User: A tryptophan on one helix marks the site this nanobody covers on the thioredoxin-like fold domain-containing protein from Kaistella carnis.

Target sequence: MSCKIILKNAAISALIFGSSWCSACPEELLQISGLYSKWKEQGVEVVFVSLDTDAEVFKNFVERFPFVSISDYKKWESSAVKNYHIFETPTIFFAG

Starting nanobody: EVQLVESGGGLVQAGGSLRLSCVASGITEPPLLGAWYRQPPGNERDWVATILLHSTDYADSVKGRFTVSRDNAKNTLYLQMNSLEPEDTATYYCWDADNNIWGQGTLVTVSS

Folding the sequences together gives this model.
């Protein structure tokens, strides 16, 4: 269960789905990057889940983000993507 | 100088509705990450709802009854509370995570 298993943790975290090819994602992830240290001090964690399928593209895209970034490189065929109907990014989930 | 002020609380009968507002002053943009918490009398503060960008999440006890939203033009976070129950009685606080500030709270009392 690649992208979906992150939702069950007891810690406060935001799970953000997106990609390097999503037109809005670079700007929105940069906004979050600028605020992340303040949020983290208050117990908020962010994990970015990329829909990128190329490892080099993924690595270059997320290199400057201060939060954890992951990809299973399986694109739109994951169960989480289908269940959430991810046609708009970012999509954010919280664990509390 | 940034200050949050909650309003909209009061006494309401079970089954009723209230809309809480959280208005920020001293800033020009609403927070990217905001939340509502509540503290029932004699109890600890509980998380109620969160909004980050366009995404929202809710505590199980309020899911389907409460809706958090943001009005960017008014620098306001809202909490719409429907189908209120006596167990919803609490002081409600808004939280601006971007600036790490809390409002002073607004009391909601739900009578049966």
């Amino acid at each position: 269960m690649s992208c979906k298993i992150i939702l069950k943790n007891a810690a406060i975290s935001a799970l953000i789905f997106g990609s390097s090819w999503c037109s809005a994602c670079p700007e929105e992830l940069l906004q979050i990057s600028g605020l992340y240290s303040k949020w983290k001090e208050q117990g908020v964690e962010v994990v970015f889940v990329s829909l990128d399928t190329d490892a080099e593209v993924f690595k270059n895209f997320v290199e400057r983000f201060p939060f954890v970034s992951i990809s299973d490189y399986k694109k739109w065929e994951s169960s989480a993507v289908k269940n959430y109907h991810i046609f708009e990014t970012p999509t954010i989930f919280f664990a509390g | 100088e940034v200050q949050l002020v909650e309003s909209g609380g009061g006494l309401v009968q079970a089954g009723g509705s209230l809309r809480l507002s959280c208005v920020a002053s001293g800033i020009t943009e609403p927070p990217l990450l905001g939340a509502w918490y509540r503290q029932p009398p004699g109890n600890e503060r509980d998380w109620v709802a969160t909004i980050l960008l366009h995404s929202t999440d809710y505590a199980d006890s309020v899911k389907g009854r409460f809706t958090v939203s943001r009005d960017n033009a008014k620098n306001t976070l809202y909490l719409q509370m429907n189908s209120l129950e006596p167990e919803d009685t609490a002081t409600y606080y808004c939280w601006d995570a971007d600036n790490n500030i809390w409002g002073q709270g607004t009391l909601v009392t739900v009578s049966s």

How do they meet?

Model: All structures and binding effects here are computed predictions; none is measured. Numbering runs sequentially along each chain, without an antibody scheme.

That tryptophan, target W39, touches binder L32 and L33 in CDR1 and L52 in CDR2, and hydrogen-bonds to D98 in CDR3. CDR2 also covers target strand residues I92 and F94, while CDR3 reaches target helix residue Q42. The starting nanobody is the current lead until a mutant outperforms it.

User: What does S55T + D98S do to the nanobody?

Model: Binder S55 touches target I92 and hydrogen-bonds to its backbone; binder D98 meets target L35 and W39. The mutant scores far below the current lead, with no reliable pose. Serine may be too short to replace D98's hydrogen bond, though neither mutation is isolated.

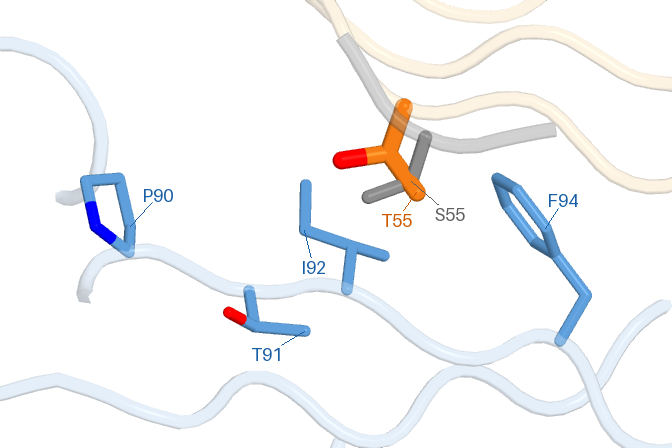
S55T near target I92 and F94, with the old side chain gray, the new one orange and target residues blue. Here and below, any dashes link polar atoms that lie close in one sampled model; a bond that most other predictions lack is treated as absent in the text.

User: And L32K + L53A + S55L?

Model: Binder L32 rests against target Q31, I32, L35 and W39, binder L53 against target E28, I32 and I92, and binder S55 against target I92. These mutations are predicted to impair binding severely. No convincing complex emerges; placing a charged lysine among hydrophobic residues is one plausible cost.

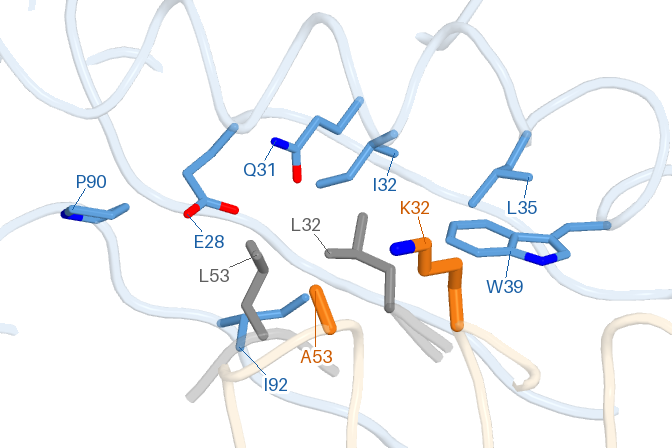
L32K + L53A near target E28, I32, L35 and W39.

User: What about L32M + L52I + L53Y + D98G?

Model: The three binder leucines span the target's helix and strand, with L52 touching target W39, I92 and F94; binder D98 bonds to W39. The mutant underperforms badly in silico, and its placement is uncertain. Reshaping three packing residues while removing a hydrogen-bond partner may spoil the fit.

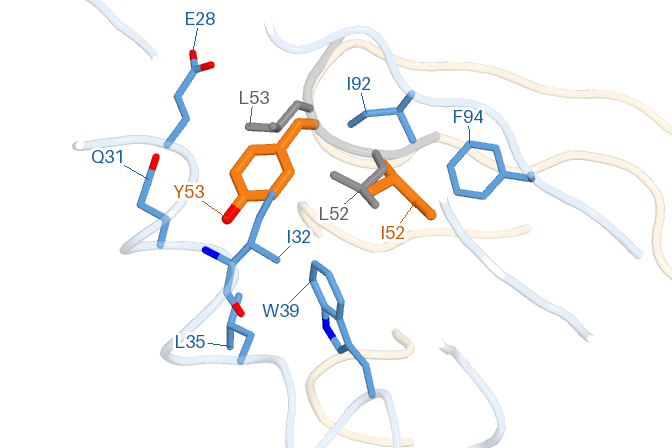
L52I + L53Y, overlaid on the earlier design's pose, near target I32, W39 and I92.

User: How does L32A + D98G fare?

Model: Both binder residues contact target L35 and W39. The pair scores far below the current lead and yields no trustworthy pose. Such small replacements probably leave that part of the helix poorly covered.

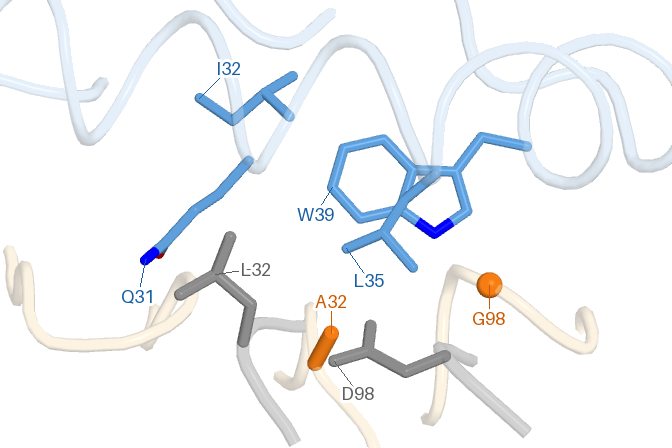
L32A + D98G beside target L35 and W39.

User: What happens with D57F + A97I?

Model: Binder D57 lies against target F94, and binder A97's backbone hydrogen-bonds to target Q42. Predicted binding is greatly impaired. With no dependable structure, crowding by the larger side chains is only a guess.

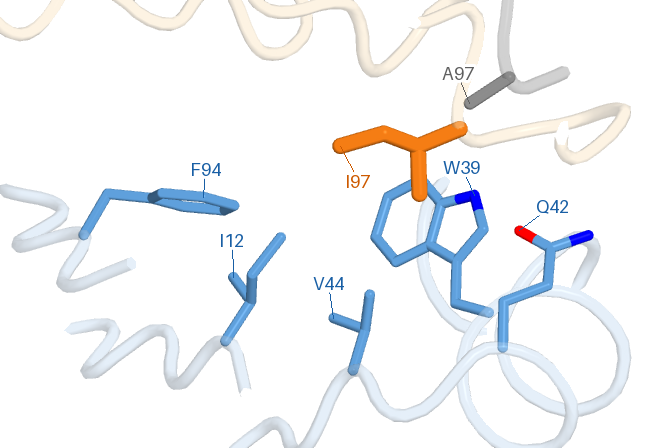
A97I near target W39, Q42 and V44.

User: And L32V + T50A + T56H + D57E?

Model: Binder L32 sits on the target helix, binder T50 and D57 touch target F94, and binder T56 has no steady partner. This mutant outperforms the start in silico and becomes the current lead.

Binder V32 keeps target L35 and W39. Binder A50 and E57 still meet target F94, which H56 only grazes. Elsewhere, binder L33 gains target I12 and binder W47 gains target F94 and A95, while binder S55 loosens from target I92. Smaller residues at 32 and 50 may let the nanobody settle differently, but no single mutation can take the credit.

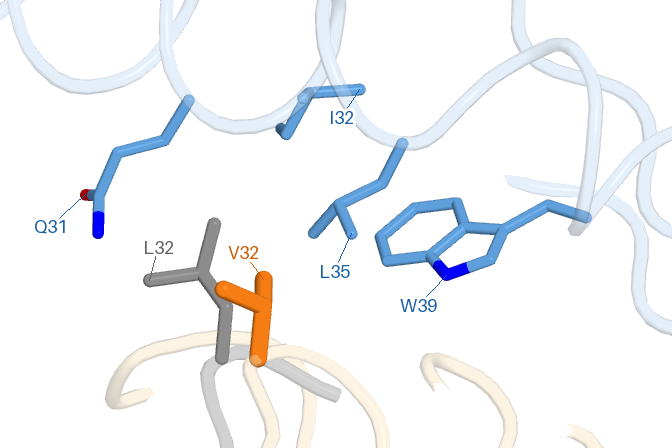
L32V beside target Q31, I32, L35 and W39.

User: What does E57F + N100L do?

Model: Binder E57 touches target F94, and binder N100 hydrogen-bonds to target Q42. The mutant scores far below the current lead, without a credible pose. Leucine cannot make that side-chain bond, and phenylalanine at 57, present in an earlier setback too, may be too bulky.

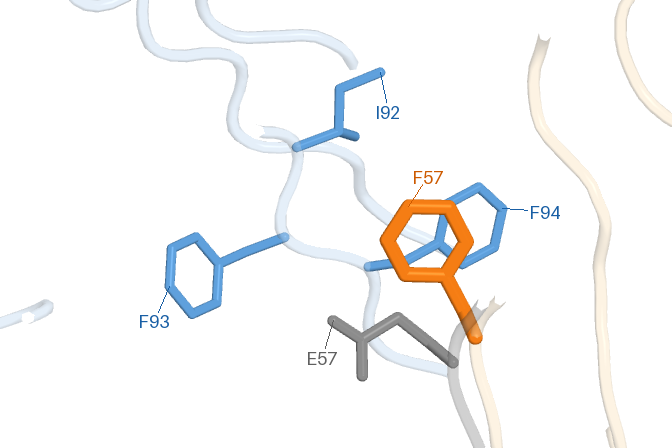
E57F near target I92, F93 and F94.

User: How about S55V + A97F?

Model: Binder S55 now just brushes target I92 and F94, as binder A97 does target W39. The mutant underperforms heavily in silico and cannot be placed reliably. Both larger residues at 97 accompany steep drops, suggesting limited room there.

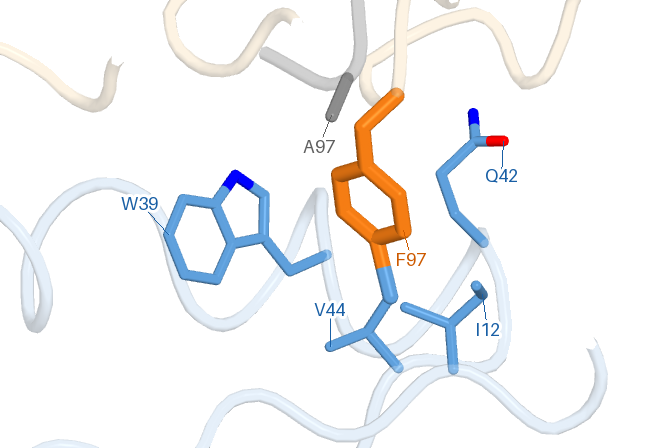
A97F near target I12, W39, Q42 and V44.

User: And S55Y + N100A?

Model: Binder S55 skims the target strand, while binder N100 bonds to target Q42. The pair is predicted to improve binding, making this the current lead.

Binder Y55 hydrogen-bonds to the backbone of target P90 and lies along T91, I92 and F94. Binder A100 touches target K38 and Q42. Binder W95 gains target I12, and both W95 and the A97 backbone regain hydrogen bonds to target Q42. Binder W47 loses target F94, and binder L53 loses target I32 and I92. The ring probably covers strand surface that serine cannot reach, while alanine may let CDR3 settle.

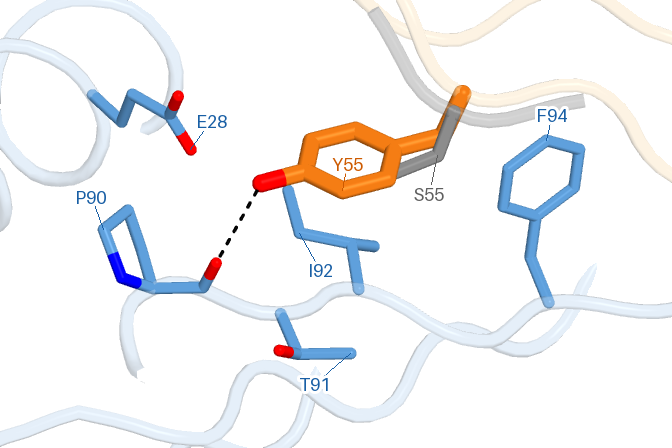
S55Y beside target P90, T91, I92 and F94.

User: What follows from L33S + L52N + I101S?

Model: Binder L33 contacts target I12, W39 and V44; binder L52 contacts target W39, I92 and F94; binder I101 grazes target Q42. The result scores far below the current lead, with no clear binding arrangement. Polar replacements likely strip the hydrophobic cover from W39.

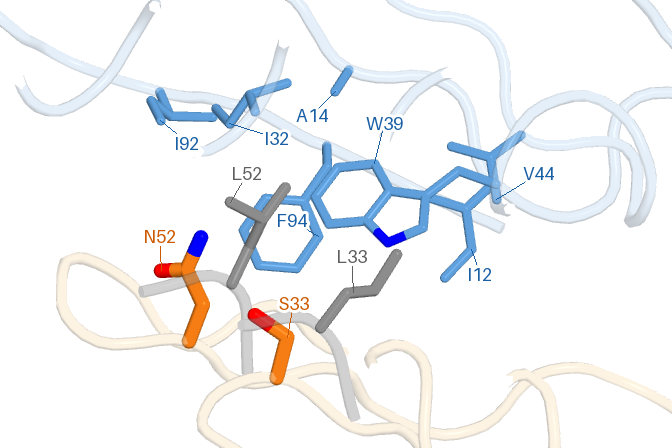
L33S + L52N, overlaid on the earlier design's pose, near target W39, V44 and F94.

User: And L52F + N99G?

Model: Binder L52 bridges target W39 and the strand, while binder N99 hardly reaches target K38. This is predicted to impair binding greatly.

Binder F52 keeps leucine's partners and adds target I32 and L35, and binder W102 gains target L7. However, binder W95 and A97 lose their hydrogen bonds to target Q42, and binder A100 leaves K38. The ring may displace CDR3, or glycine may loosen it.

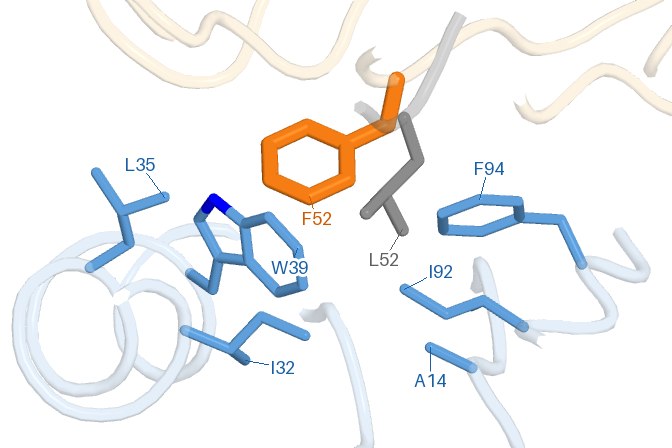
L52F among target I32, L35, W39, I92 and F94.

User: What about H54R + Y55R + E57D?

Model: Binder H54 brushes target E28, binder Y55 spans target P90, T91, I92 and F94, and binder E57 touches F94. The mutant underperforms the current lead in silico.

Binder R54 forms a salt bridge with target E28, and binder D57 hydrogen-bonds to target F94's backbone. Binder R55 keeps the bond to target P90 but loses T91 and F94. The new polar contacts may not repay the cost of shedding water and losing the ring.

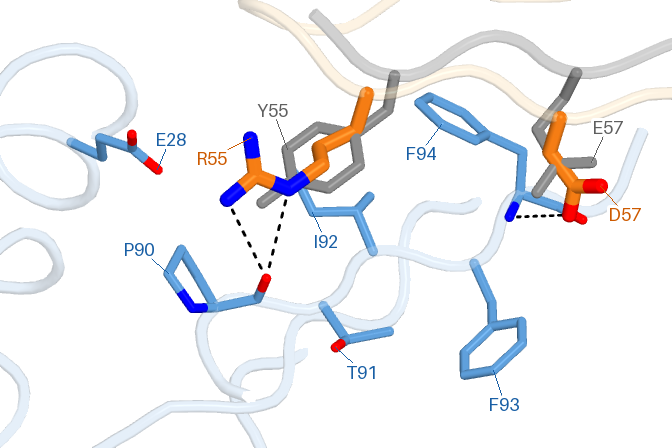
Y55R + E57D near target P90, I92 and F94.

User: How does L33F + E57P compare?

Model: Binder L33 meets target I12, W39 and V44, and binder E57 meets target F94. The mutant scores below the current lead.

Binder F33 trades target I12 for F94, which binder P57 also touches. Binder Y55 loses F94, and binder W47 shifts onto it from target A95 and G96. Added bulk or proline's rigidity may disturb the packing along the strand.

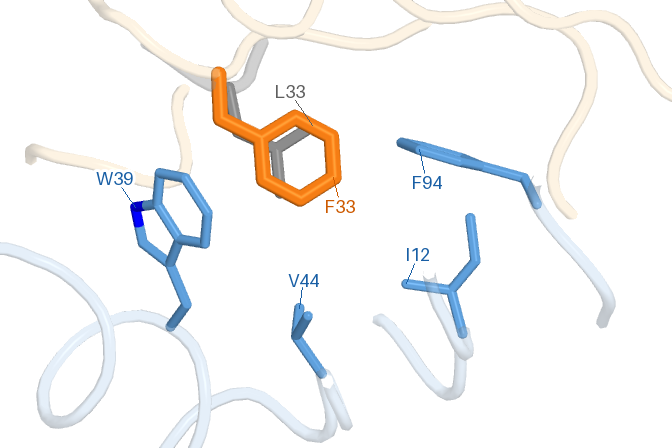
L33F among target I12, W39, V44 and F94.

User: And L53F + A100N?

Model: Binder L53 touches target E28; binder A100 touches target K38 and Q42. Together, the mutations are predicted to impair binding.

Binder F53 adds target Q31, I32 and I92. Binder N100 bonds to target Q42, but binder W95 and A97 lose their bonds to it. Asparagine may compete for Q42 in this setting, although the starting design holds both bonds with N100 present.

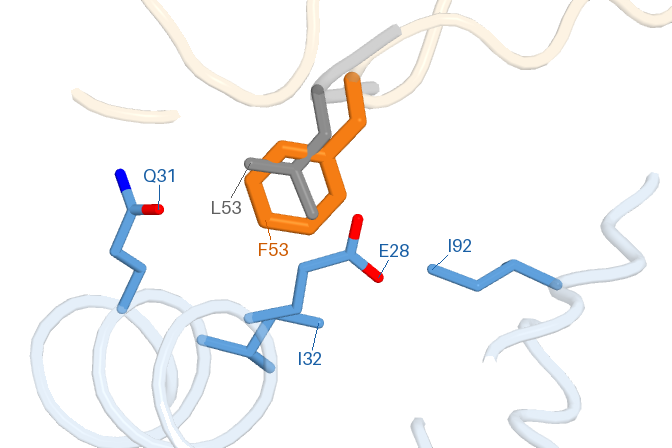
L53F beside target E28, Q31, I32 and I92.

User: What does L33Y + L53N + Y55S + D98N do?

Model: Binder L33 and D98 both contact target W39, binder L53 meets target E28, and binder Y55 covers the strand. The mutant underperforms sharply in silico, leaving its pose unresolved. Removing the ring at 55 while altering two partners of W39 probably disrupts both sides of the site.

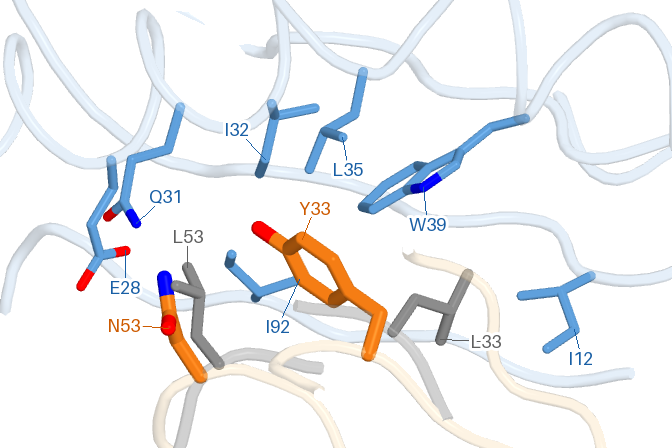
L33Y + L53N, overlaid on the earlier design's pose, near target I12, E28 and W39.

User: How about L52F + L53D + Y55K + I101N?

Model: Binder L52 and Y55 share target I92 and F94, binder L53 touches target E28, and binder I101 skims target Q42. This scores far below the current lead, and no reliable complex emerges. Aspartate may repel E28, while phenylalanine may crowd position 52.

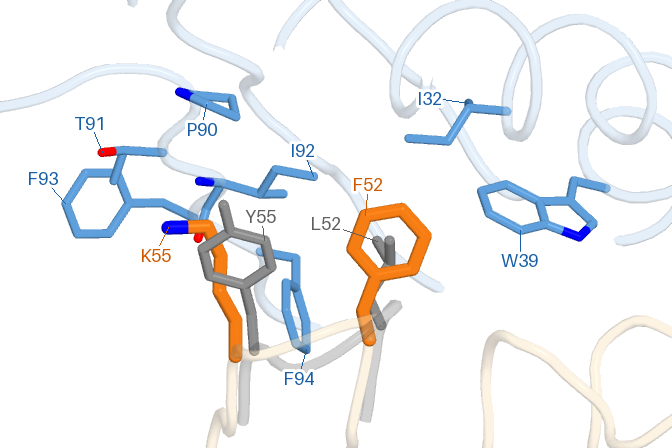
L52F + Y55K, overlaid on the earlier design's pose, near target W39, P90, I92 and F94.

User: And A50S + Y55H + E57G?

Model: All three binder residues touch target F94, and Y55 also bonds to target P90's backbone. The mutant outperforms the current lead in silico and replaces it.

Binder H55 hydrogen-bonds to target E28 while resting on P90, I92 and F94. Binder S50 keeps F94, which G57 scarcely reaches. Binder W47 regains F94 and binder L52 gains target I32, though binder A100 loses target K38. Histidine may help by pairing ring packing with a polar bond, and glycine may make room, but their effects are not separated.

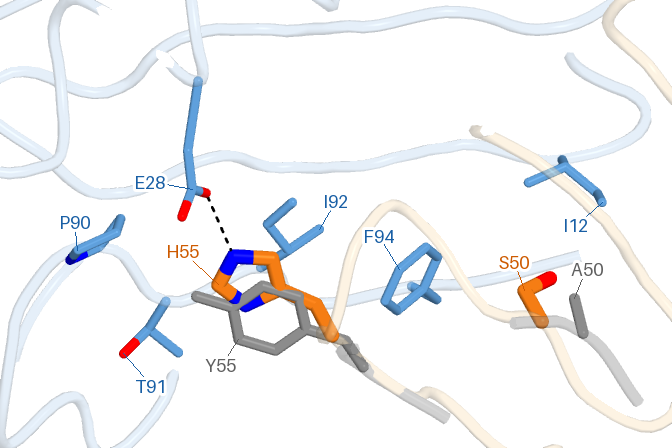
A50S + Y55H near target E28, P90, I92 and F94.

User: Which design comes out best overall?

Model: That mutant, which scores far above the start and carries L32V + T50S + S55H + T56H + D57G + N100A.

Final sequence: EVQLVESGGGLVQAGGSLRLSCVASGITEPPVLGAWYRQPPGNERDWVASILLHHHGYADSVKGRFTVSRDNAKNTLYLQMNSLEPEDTATYYCWDADNAIWGQGTLVTVSS

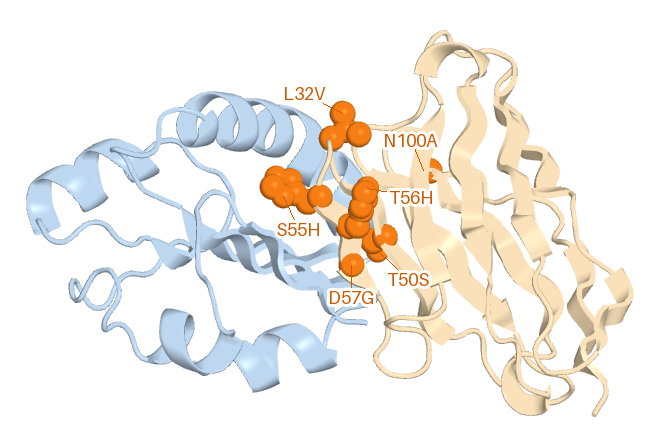
The whole final complex, with the target pale blue, the binder pale orange and side chains that differ from the start as orange spheres.

User: What does this target want from a binder?

Model: The predictions favor moderately sized aliphatic residues around target W39: binder V32, L33 and L52, with D98 supplying a hydrogen bond. Along target I92 and F94, they favor a hydrogen-bonding ring at binder 55, small residues at 50 and 57, and support from framework W47. At target Q42, they favor hydrogen bonds from binder W95 and the A97 backbone, with alanine at 100.

They disfavor polar or aromatic replacements at binder 33 and 52, bulk at 97, phenylalanine at 57, lysine or arginine at 55, and replacing L53 or D98. Every mutant combines mutations, so these preferences are inferences. Extra contacts at one position tend not to improve predicted binding when existing hydrogen bonds elsewhere are lost.